Engineer: The target is a universal stress family protein from Bacillota. Its site combines a loop with neighbouring helices and strands.

Target sequence: MKKIVLAFDGSTHAVNAVNEAKKLMQGFPGVSLTILEVLDIAKAKDQALDLSKNYEERKNVRIDEVKQQLAGLVDTFEVSILIGDPASEIIKHVKKNNYDLLIMGSRGLNILQEFVMGSVSHKVMKYVPIPVLIVK

Starting minibinder, 93 residues: SDRKVYKELDKKLEAFMKQPVTLKLLENASKATTEAAKKVDNEELRYSALQHEILYDKVKKASEKGIPVSQKNKNLARKMQNDLKKLLDRQLA

The predicted pose of the binder on its target:
Amino acid sequence: MKKIVLAFDGSTHAVNAVNEAKKLMQGFPGVSLTILEVLDIAKAKDQALDLSKNYEERKNVRIDEVKQQLAGLVDTFEVSILIGDPASEIIKHVKKNNYDLLIMGSRGLNILQEFVMGSVSHKVMKYVPIPVLIVK
Amino acid sequence: SDRKVYKELDKKLEAFMKQPVTLKLLENASKATTEAAKKVDNEELRYSALQHEILYDKVKKASEKGIPVSQKNKNLARKMQNDLKKLLDRQLA
């Protein structure tokens, strides 16, 4: 176990997944963690998008925000920001890189109590070629 | 090929940069960036297409109320065009 990637969306579910990843990493000294977030183009809020920032500026702002949000939870990690469809970009990123484990939160519990996994998590688990750990 | 897509967009962009920023210019720029973004897998181009679409929608809504393109939005359009030109220069280098 050398390289872990965690799909992150800034939600409390994603923060819980980071906490579980921290516990797991204690069993694998020297393991690296990459926090991966996909900025969903189809769901971007028009009023929230700062049109004065270019692609790199926007990614750097979000990198800084994620680092600030996770400060004190995990000491050493990398942040990678992608822009596109969450499921498609996560699958593509994992296929291009040599990760040992993908960690992600479940979706759908906030909508209906009988759901245990969101549509993005379900699609990612179906198509990624590595072990996937779903954190509820 | 991806290079042909970038060359075609670059040609359109150079023409756009010679025109005043009007509602029609923003419509054409939004269409051109969106069409190109569908043909190549480039995150930065998809982001540029999103920026152009949002600005076009803003200006269109203002135009429907008889409000002309603001200087702020003209400046944003030019910044977006310059950023897109830099992207295309890198892809075509």
């Amino acid at each position: 176990m050398k390289k872990i990637v965690l799909a992150f969306d800034g939600s409390t579910h994603a923060v819980n997944a980071v906490n579980e990843a921290k516990k797991l990493m204690q069993g694998f000294p020297g393991v690296s963690l990459t926090i991966l977030e996909v900025l969903d183009i189809a769901k971007a809020k028009d009023q929230a998008l700062d049109l004065s920032k270019n692609y790199e500026e926007r990614k750097n702002v979000r990198i800084d925000e994620v680092k600030q949000q996770l400060a004190g939870l995990v000491d050493t990690f990398e942040v990678s920001i992608l822009i596109g469809d969450p499921a498609s970009e996560i699958i593509k990123h994992v296929k291009k890189n040599n990760y040992d484990l993908l960690i992600m939160g479940s979706r759908g519990l906030n909508i209906l109590q009988e759901f245990v996994m969101g549509s993005v998590s379900h699609k990612v688990m179906k198509y990624v070629p590595i072990p996937v750990l779903i954190v509820k | 090929s991806d290079r042909k897509v970038y060359k075609e967009l670059d040609k359109k962009l150079e023409a756009f940069m010679k025109q005043p920023v009007t509602l029609k210019l923003l419509e054409n720029a939004s269409k051109a960036t969106t069409e190109a973004a569908k043909k190549v897998d480039n995150e930065e181009l998809r982001y540029s297409a999103l920026q152009h679409e949002i600005l076009y929608d803003k200006v269109k809504k203002a135009s429907e109320k008889g409000i002309p393109v603001s200087q702020k939005n003209k400046n944003l359009a030019r910044k977006m065009q310059n950023d897109l030109k830099k992207l295309l220069d890198r892809q075509l280098a």

Analyst: Every structure and binding effect discussed here is predicted by computation, not measured. The starting binder meets the target mainly through its third and fourth helices. Each design mutates the parent sequence, meaning the best binder so far, and is compared with it.

Engineer: Take D41H, R46G and L50Y. Binder Asp41 forms a salt bridge with target Lys92. Binder Arg46 pairs with target Glu89 and hydrogen-bonds to the Ile83 backbone, while binder Leu50 rests against target Leu49. What happens?

Analyst: The design scores far below the parent sequence, with no reliable bound structure. Removing two salt bridges may be responsible, and glycine tends to destabilize helices, but the effects cannot be separated.

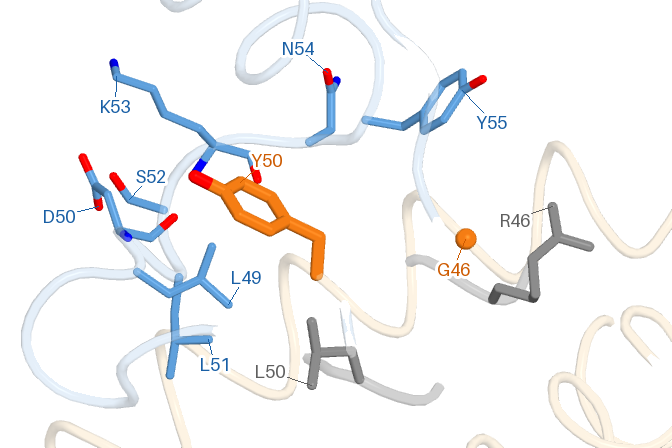
L50Y and R46G overlaid on the parent pose near target Leu49 through Tyr55, with old side chains gray, new ones orange and target residues blue. Dashes in these pictures mark polar contacts in a single prediction; the discussion ignores those that don't recur across predictions.

Engineer: What about D41W and D83L? The first aspartate, in a binder loop, pairs with target Lys92; the second, on helix 4, touches target Asn54.

Analyst: This scores far below the parent sequence, and its placement is uncertain. Hydrophobic side chains probably suit these polar partners poorly.

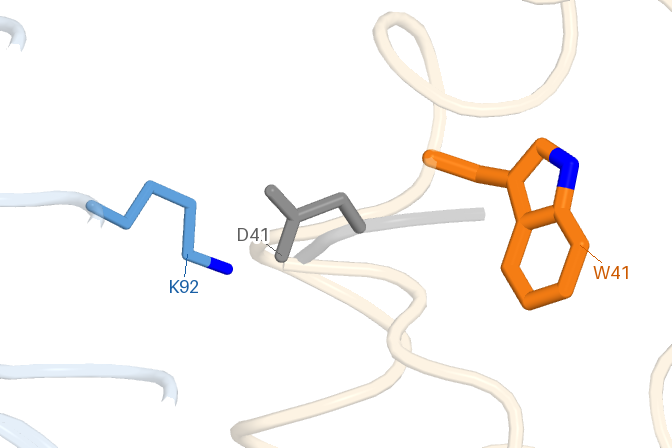
D41W overlaid on the parent pose beside target Lys92.

Engineer: And R46N with L76M? The arginine reaches target Ile83 and Glu89, and the leucine lies against target Leu51 and Ser52.

Analyst: It scores below the parent sequence. Binder Asn46 only grazes target Ile41, binder Met76 keeps just target Leu51, and binder Glu43 loses its salt bridge to target Lys59. Short, neutral asparagine seems unable to replace arginine's interactions.

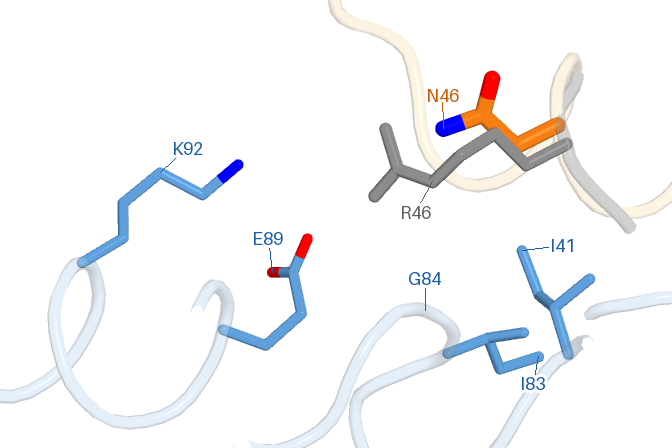
R46N with target Ile41, Ile83, Glu89 and Lys92.

Engineer: E44Y and Q51H both change helix 3. The glutamate touches target Tyr55; the glutamine meets target Leu51 and hydrogen-bonds to the Lys53 backbone. How do they fare?

Analyst: The pair scores far below the parent sequence. There is no dependable pose to explain why, although histidine may lack the reach for glutamine's backbone bond.

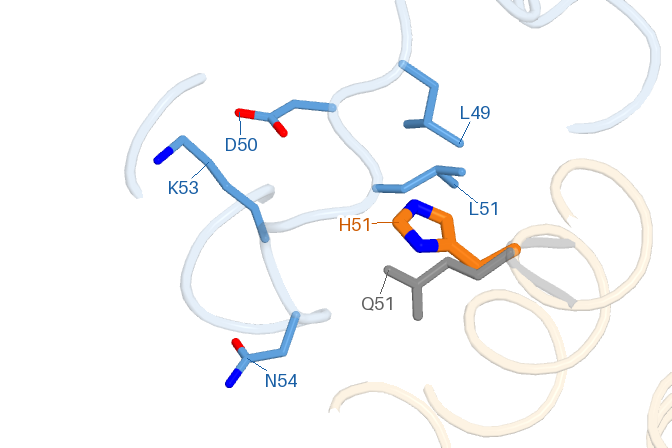
Q51H overlaid on the parent pose near target Asp50, Leu51 and Lys53.

Engineer: Consider I54S and D83Q. Binder Ile54 sits against target Leu49 and Leu51, and binder Asp83 against target Asn54.

Analyst: That design scores far below the parent sequence. The glutamine still reaches target Asn54, but the serine hardly meets either leucine. Binder Leu50 also loses target Leu49, and binder Lys79 its salt bridge to target Glu57. A small polar residue probably leaves the loop's leucines poorly covered.

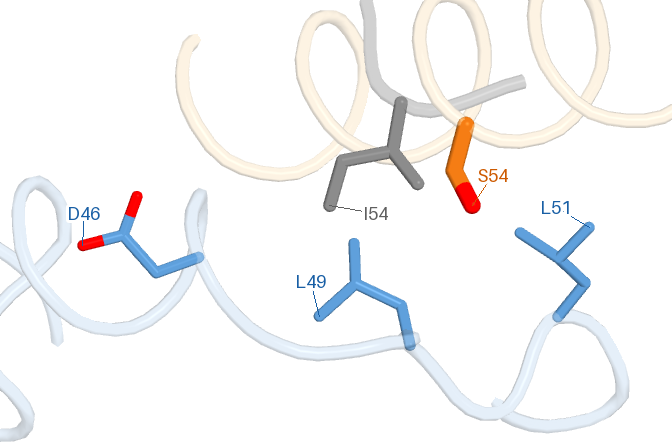
I54S with target Asp46, Leu49 and Leu51.

Engineer: What of E43Y, Y47V and L55V? Binder Glu43 contacts target Tyr55, Lys59 and Leu82. Binder Tyr47 nestles among target Leu49, Asn54, Tyr55, Arg58 and Ile83, and binder Leu55 touches target Leu51.

Analyst: Together they score far below the parent sequence, without a trustworthy pose. Valine likely cannot fill the tyrosine's space, and it favors helices less than leucine does.

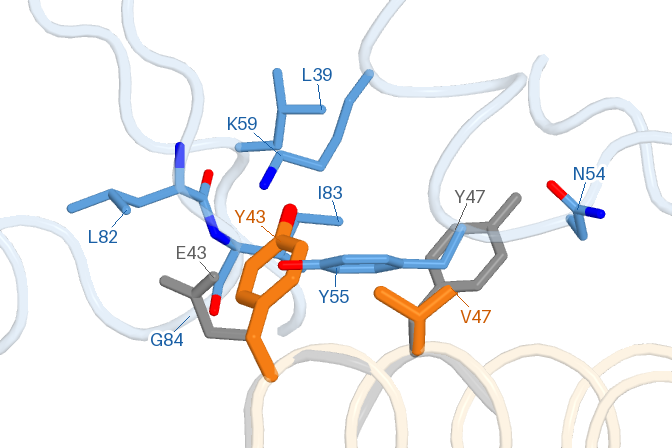
E43Y and Y47V overlaid on the parent pose near target Asn54, Tyr55, Leu82 and Ile83.

Engineer: And E43Q with M80Q? Binder Glu43 hydrogen-bonds to target Tyr55 and pairs with Lys59, close to the target's Glu89. Binder Met80 has no steady target contact.

Analyst: This scores above the parent sequence and replaces it. Binder Gln43 gives up those two bonds but still lies against target Tyr55 and Leu82, and hydrogen-bonds to target Glu89 and the Ile83 backbone. Binder Gln80 brushes target Leu51. Binder Leu50 gains target Ala44, while binder Lys79 loses a backbone bond to target Ser52 and binder Asp83 leaves target Asn54. Turning repulsion between two acids into a hydrogen bond plausibly explains the gain, though neither mutation appears alone.

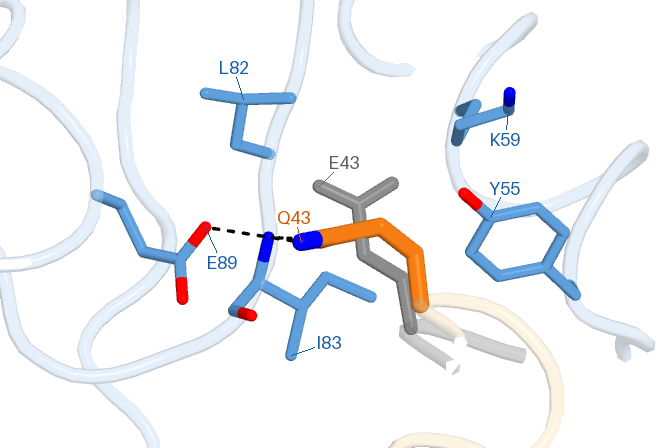
E43Q with target Tyr55, Lys59, Leu82, Ile83 and Glu89.

Engineer: With both carried forward, what do E44F, R46H and L76F do? The glutamate touches target Tyr55, the arginine target Ile83 and Glu89, and the leucine target Leu51.

Analyst: The result scores far below the parent sequence and cannot be placed with confidence. Histidine is mostly neutral, so the salt bridge may fail, and the added rings may fit badly.

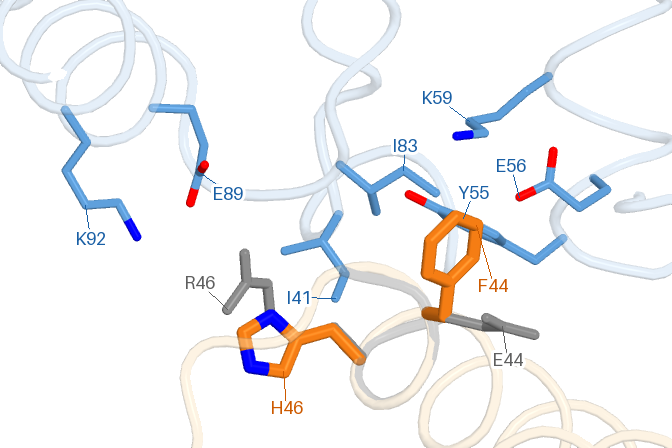
R46H and E44F overlaid on the parent pose near target Tyr55, Ile83 and Glu89.

Engineer: How about E53D and L76R? Binder Glu53 forms a salt bridge with target Lys45, and binder Leu76 contacts target Leu51.

Analyst: They score below the parent sequence. The arginine retains target Leu51, but the aspartate finds no lasting partner. It has glutamate's charge with one carbon less, suggesting that reach matters here.

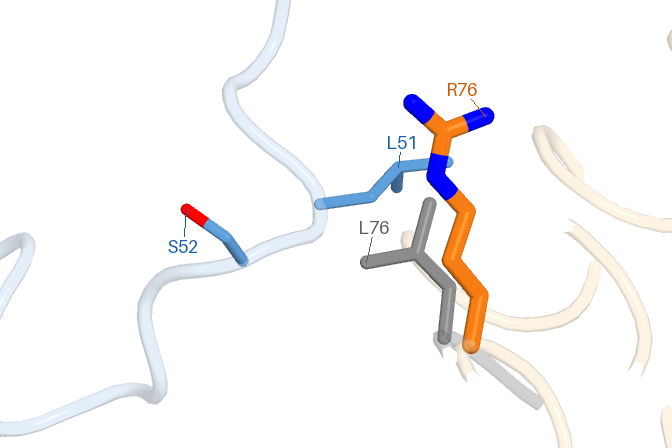
L76R with target Leu51 and Ser52.

Engineer: D41Y and L76Y replace the aspartate paired with target Lys92 and the leucine beside target Leu51. What is predicted?

Analyst: A design that scores far below the parent sequence, with no clear binding arrangement. Tyrosine cannot supply the aspartate's charge, which may contribute.

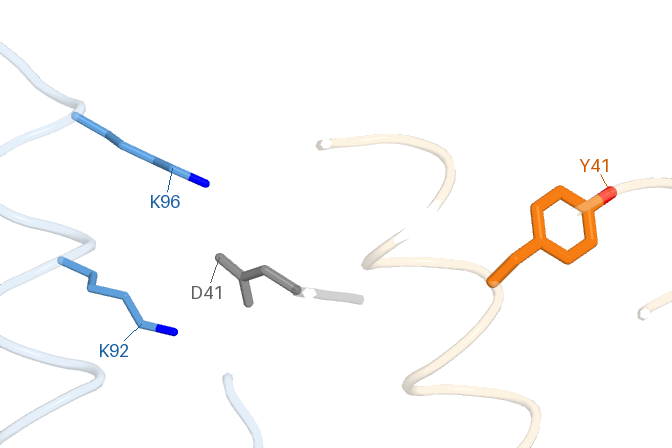
D41Y overlaid on the parent pose near target Lys92 and Lys96.

Engineer: Now take L13V, R46K and Q91E. Binder Leu13, on helix 1, and Gln91, on helix 4, lack steady target contacts. Binder Arg46 bonds to target Glu89 and the Ile83 backbone.

Analyst: This scores far above the parent sequence, so all three mutations carry forward. Binder Lys46 keeps the salt bridge and leans on target Ile83 in place of the backbone bond. Elsewhere, binder Tyr47 gains target Leu39, binder Asp57 pairs with target Lys45, and binder Asp83 hydrogen-bonds to target Asn54. Binder Asp41 also no longer lies close to the like-charged target Glu89. Lysine may let the helix settle better, although binder Val13 and Glu91, still without steady contacts, could act indirectly.

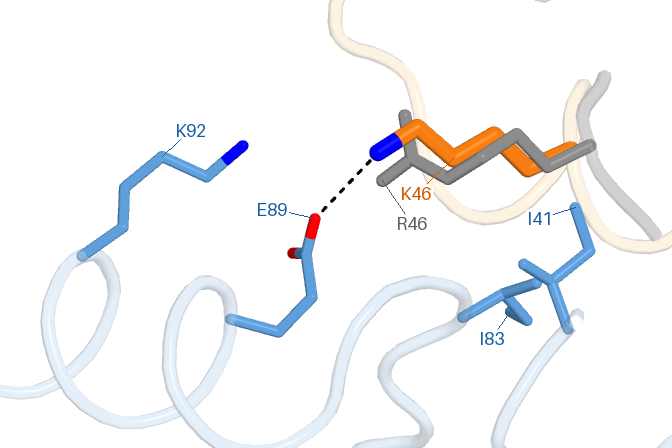
R46K with target Ile41, Ile83, Glu89 and Lys92.

Engineer: What follows from E44S and K46H? The glutamate touches target Tyr55 near Glu56, and the lysine contacts target Ile83 and Glu89.

Analyst: The design scores far below the new parent sequence. Serine keeps target Tyr55, but histidine holds no steady contact. Packing shifts along helix 3, adding some contacts, while binder Tyr47 loses target Leu39, and both it and binder Leu50 lose target Leu49. Binder position 46 appears to need a long, positive side chain.

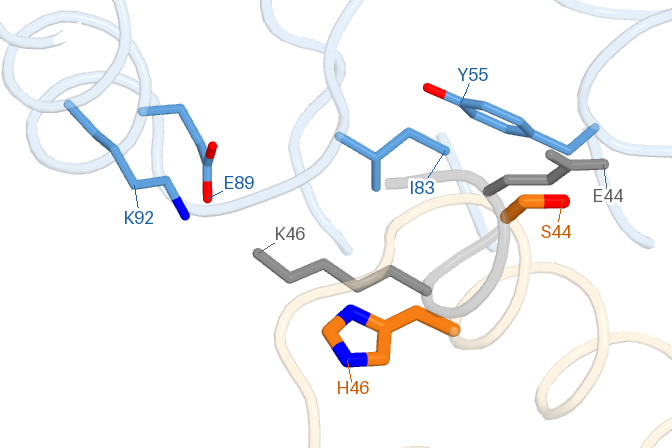
K46H and E44S with target Tyr55, Ile83, Glu89 and Lys92.

Engineer: And D41Y, E53H and L55W? The old residues meet target Lys92, Lys45 and Leu51, respectively.

Analyst: That combination scores far below the parent sequence and yields no reliable pose. Removing two acids that pair with lysines is a plausible cause, as is tryptophan's bulk.

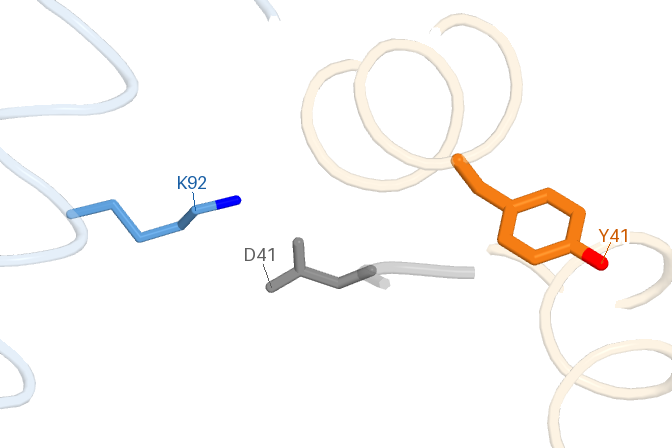
D41Y overlaid on the parent pose next to target Lys92.

Engineer: Consider D41S, E44N and L76P. The aspartate pairs with target Lys92, the glutamate touches target Tyr55, and the leucine covers target Leu51 and Ser52.

Analyst: These score far below the parent sequence. Asparagine preserves the contact with target Tyr55, but serine and proline have no steady partners, and binder Tyr47 loses target Leu39. Beyond the missing salt bridge, proline may distort helix 4, since it cannot donate a backbone hydrogen bond.

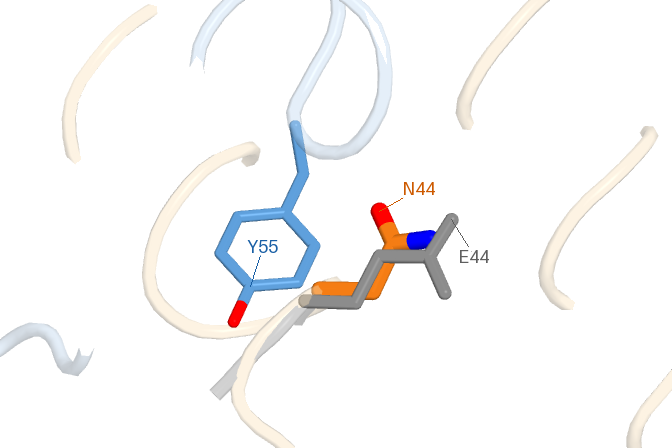
E44N beside target Tyr55.

Engineer: What about Q43I and L76M? Binder Gln43 hydrogen-bonds to target Ile83 and Glu89 while touching Tyr55 and Leu82. Binder Leu76 meets target Leu51 and Ser52.

Analyst: The pair scores far below the parent sequence. Isoleucine only skims target Ile83, and methionine target Ser52. Binder Asp41 and Lys46 both lose their salt bridges, though binder Leu50 gains target Lys45. Glutamine's hydrogen bonds may help position this end of the helix.

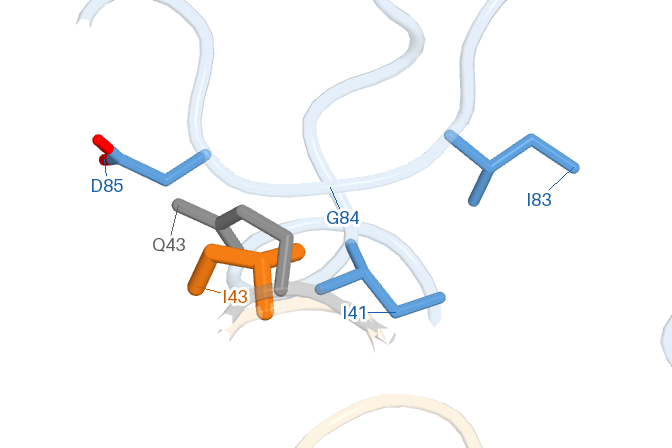
Q43I, with the parent binder overlaid on the new pose, near target Ile41, Ile83, Gly84 and Asp85.

Engineer: How do Y47W, I54V and K79Y fare? The tyrosine contacts target Leu39, Leu49, Asn54, Tyr55, Arg58 and Ile83. The isoleucine touches target Leu49 and Leu51, and the lysine lies along target Ser52 and Lys53, pairing with Glu57.

Analyst: They score far below the parent sequence. Valine keeps both leucines, but tryptophan retains only target Tyr55, Arg58 and Ile83. Binder Tyr79 trades the salt bridge for a backbone bond to target Asn54, and binder Asp57 loses its pairing with target Lys45. Tryptophan's shape and the missing charge pairs could each contribute.

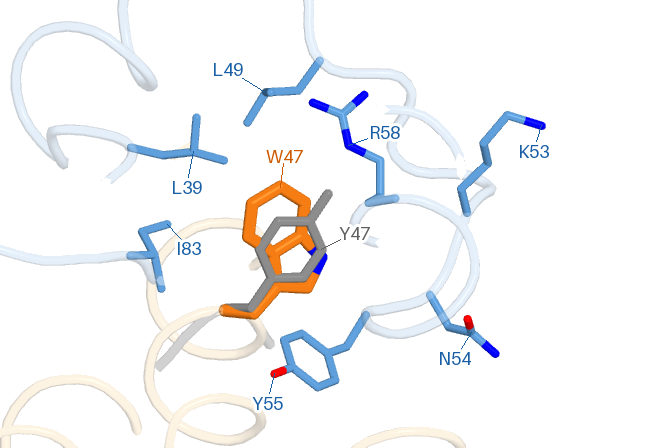
Y47W with target Leu39, Leu49, Tyr55, Arg58 and Ile83.

Engineer: And E53Q, D57Y and Q71E? Binder Glu53 and Asp57 both pair with target Lys45, while binder Gln71 has no steady target contact.

Analyst: This design scores far below the parent sequence. Binder Gln53 hydrogen-bonds to target Lys45, but the other two new residues make no lasting contact. Binder Tyr47 loses target Leu39, and binder Lys79 its salt bridge. One neutral hydrogen bond probably cannot replace two acids around that lysine.

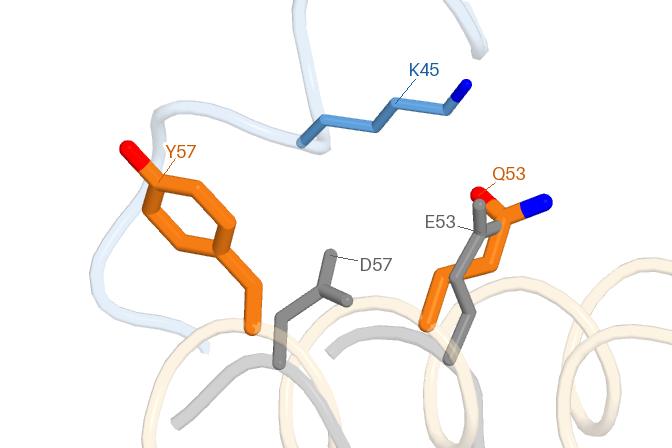
E53Q and D57Y with target Lys45.

Engineer: Which design is best overall?

Analyst: The one carrying L13V, E43Q, R46K, M80Q and Q91E. It scores far above the start, and its interface is predicted with confidence.

Its sequence is: SDRKVYKELDKKVEAFMKQPVTLKLLENASKATTEAAKKVDNQELKYSALQHEILYDKVKKASEKGIPVSQKNKNLARKQQNDLKKLLDRELA

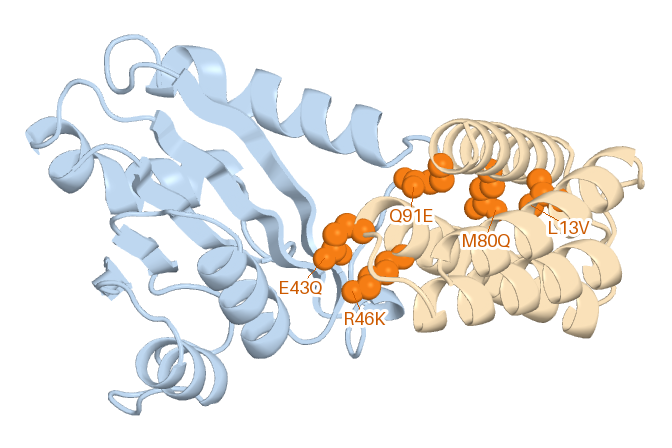
The whole complex, with the target pale blue, the binder pale orange and side chains that differ from the start as orange spheres.

Engineer: So what does this target want from a binder?

Analyst: The predictions favor a hydrophobic center with a polar rim. Binder Tyr47 spans the target's loop and strands, while binder Leu50, Ile54, Leu55 and Leu76 cover target Leu49 and Leu51. Glutamines at binder positions 43 and 51 hydrogen-bond to the target backbone, the former also to target Glu89.

At the rim, they favor complementary charges: an acid at binder position 41 for target Lys92, glutamate at 53 and aspartate at 57 for target Lys45, and lysines at 46 and 79 for target Glu89 and Glu57, respectively.

They disfavor removing those charges, shortening binder Glu53, making binder Ile54 small and polar, putting glycine or proline in the contact helices, and adding bulky rings at the interface. Because every design combines mutations, each preference for a single position remains an inference.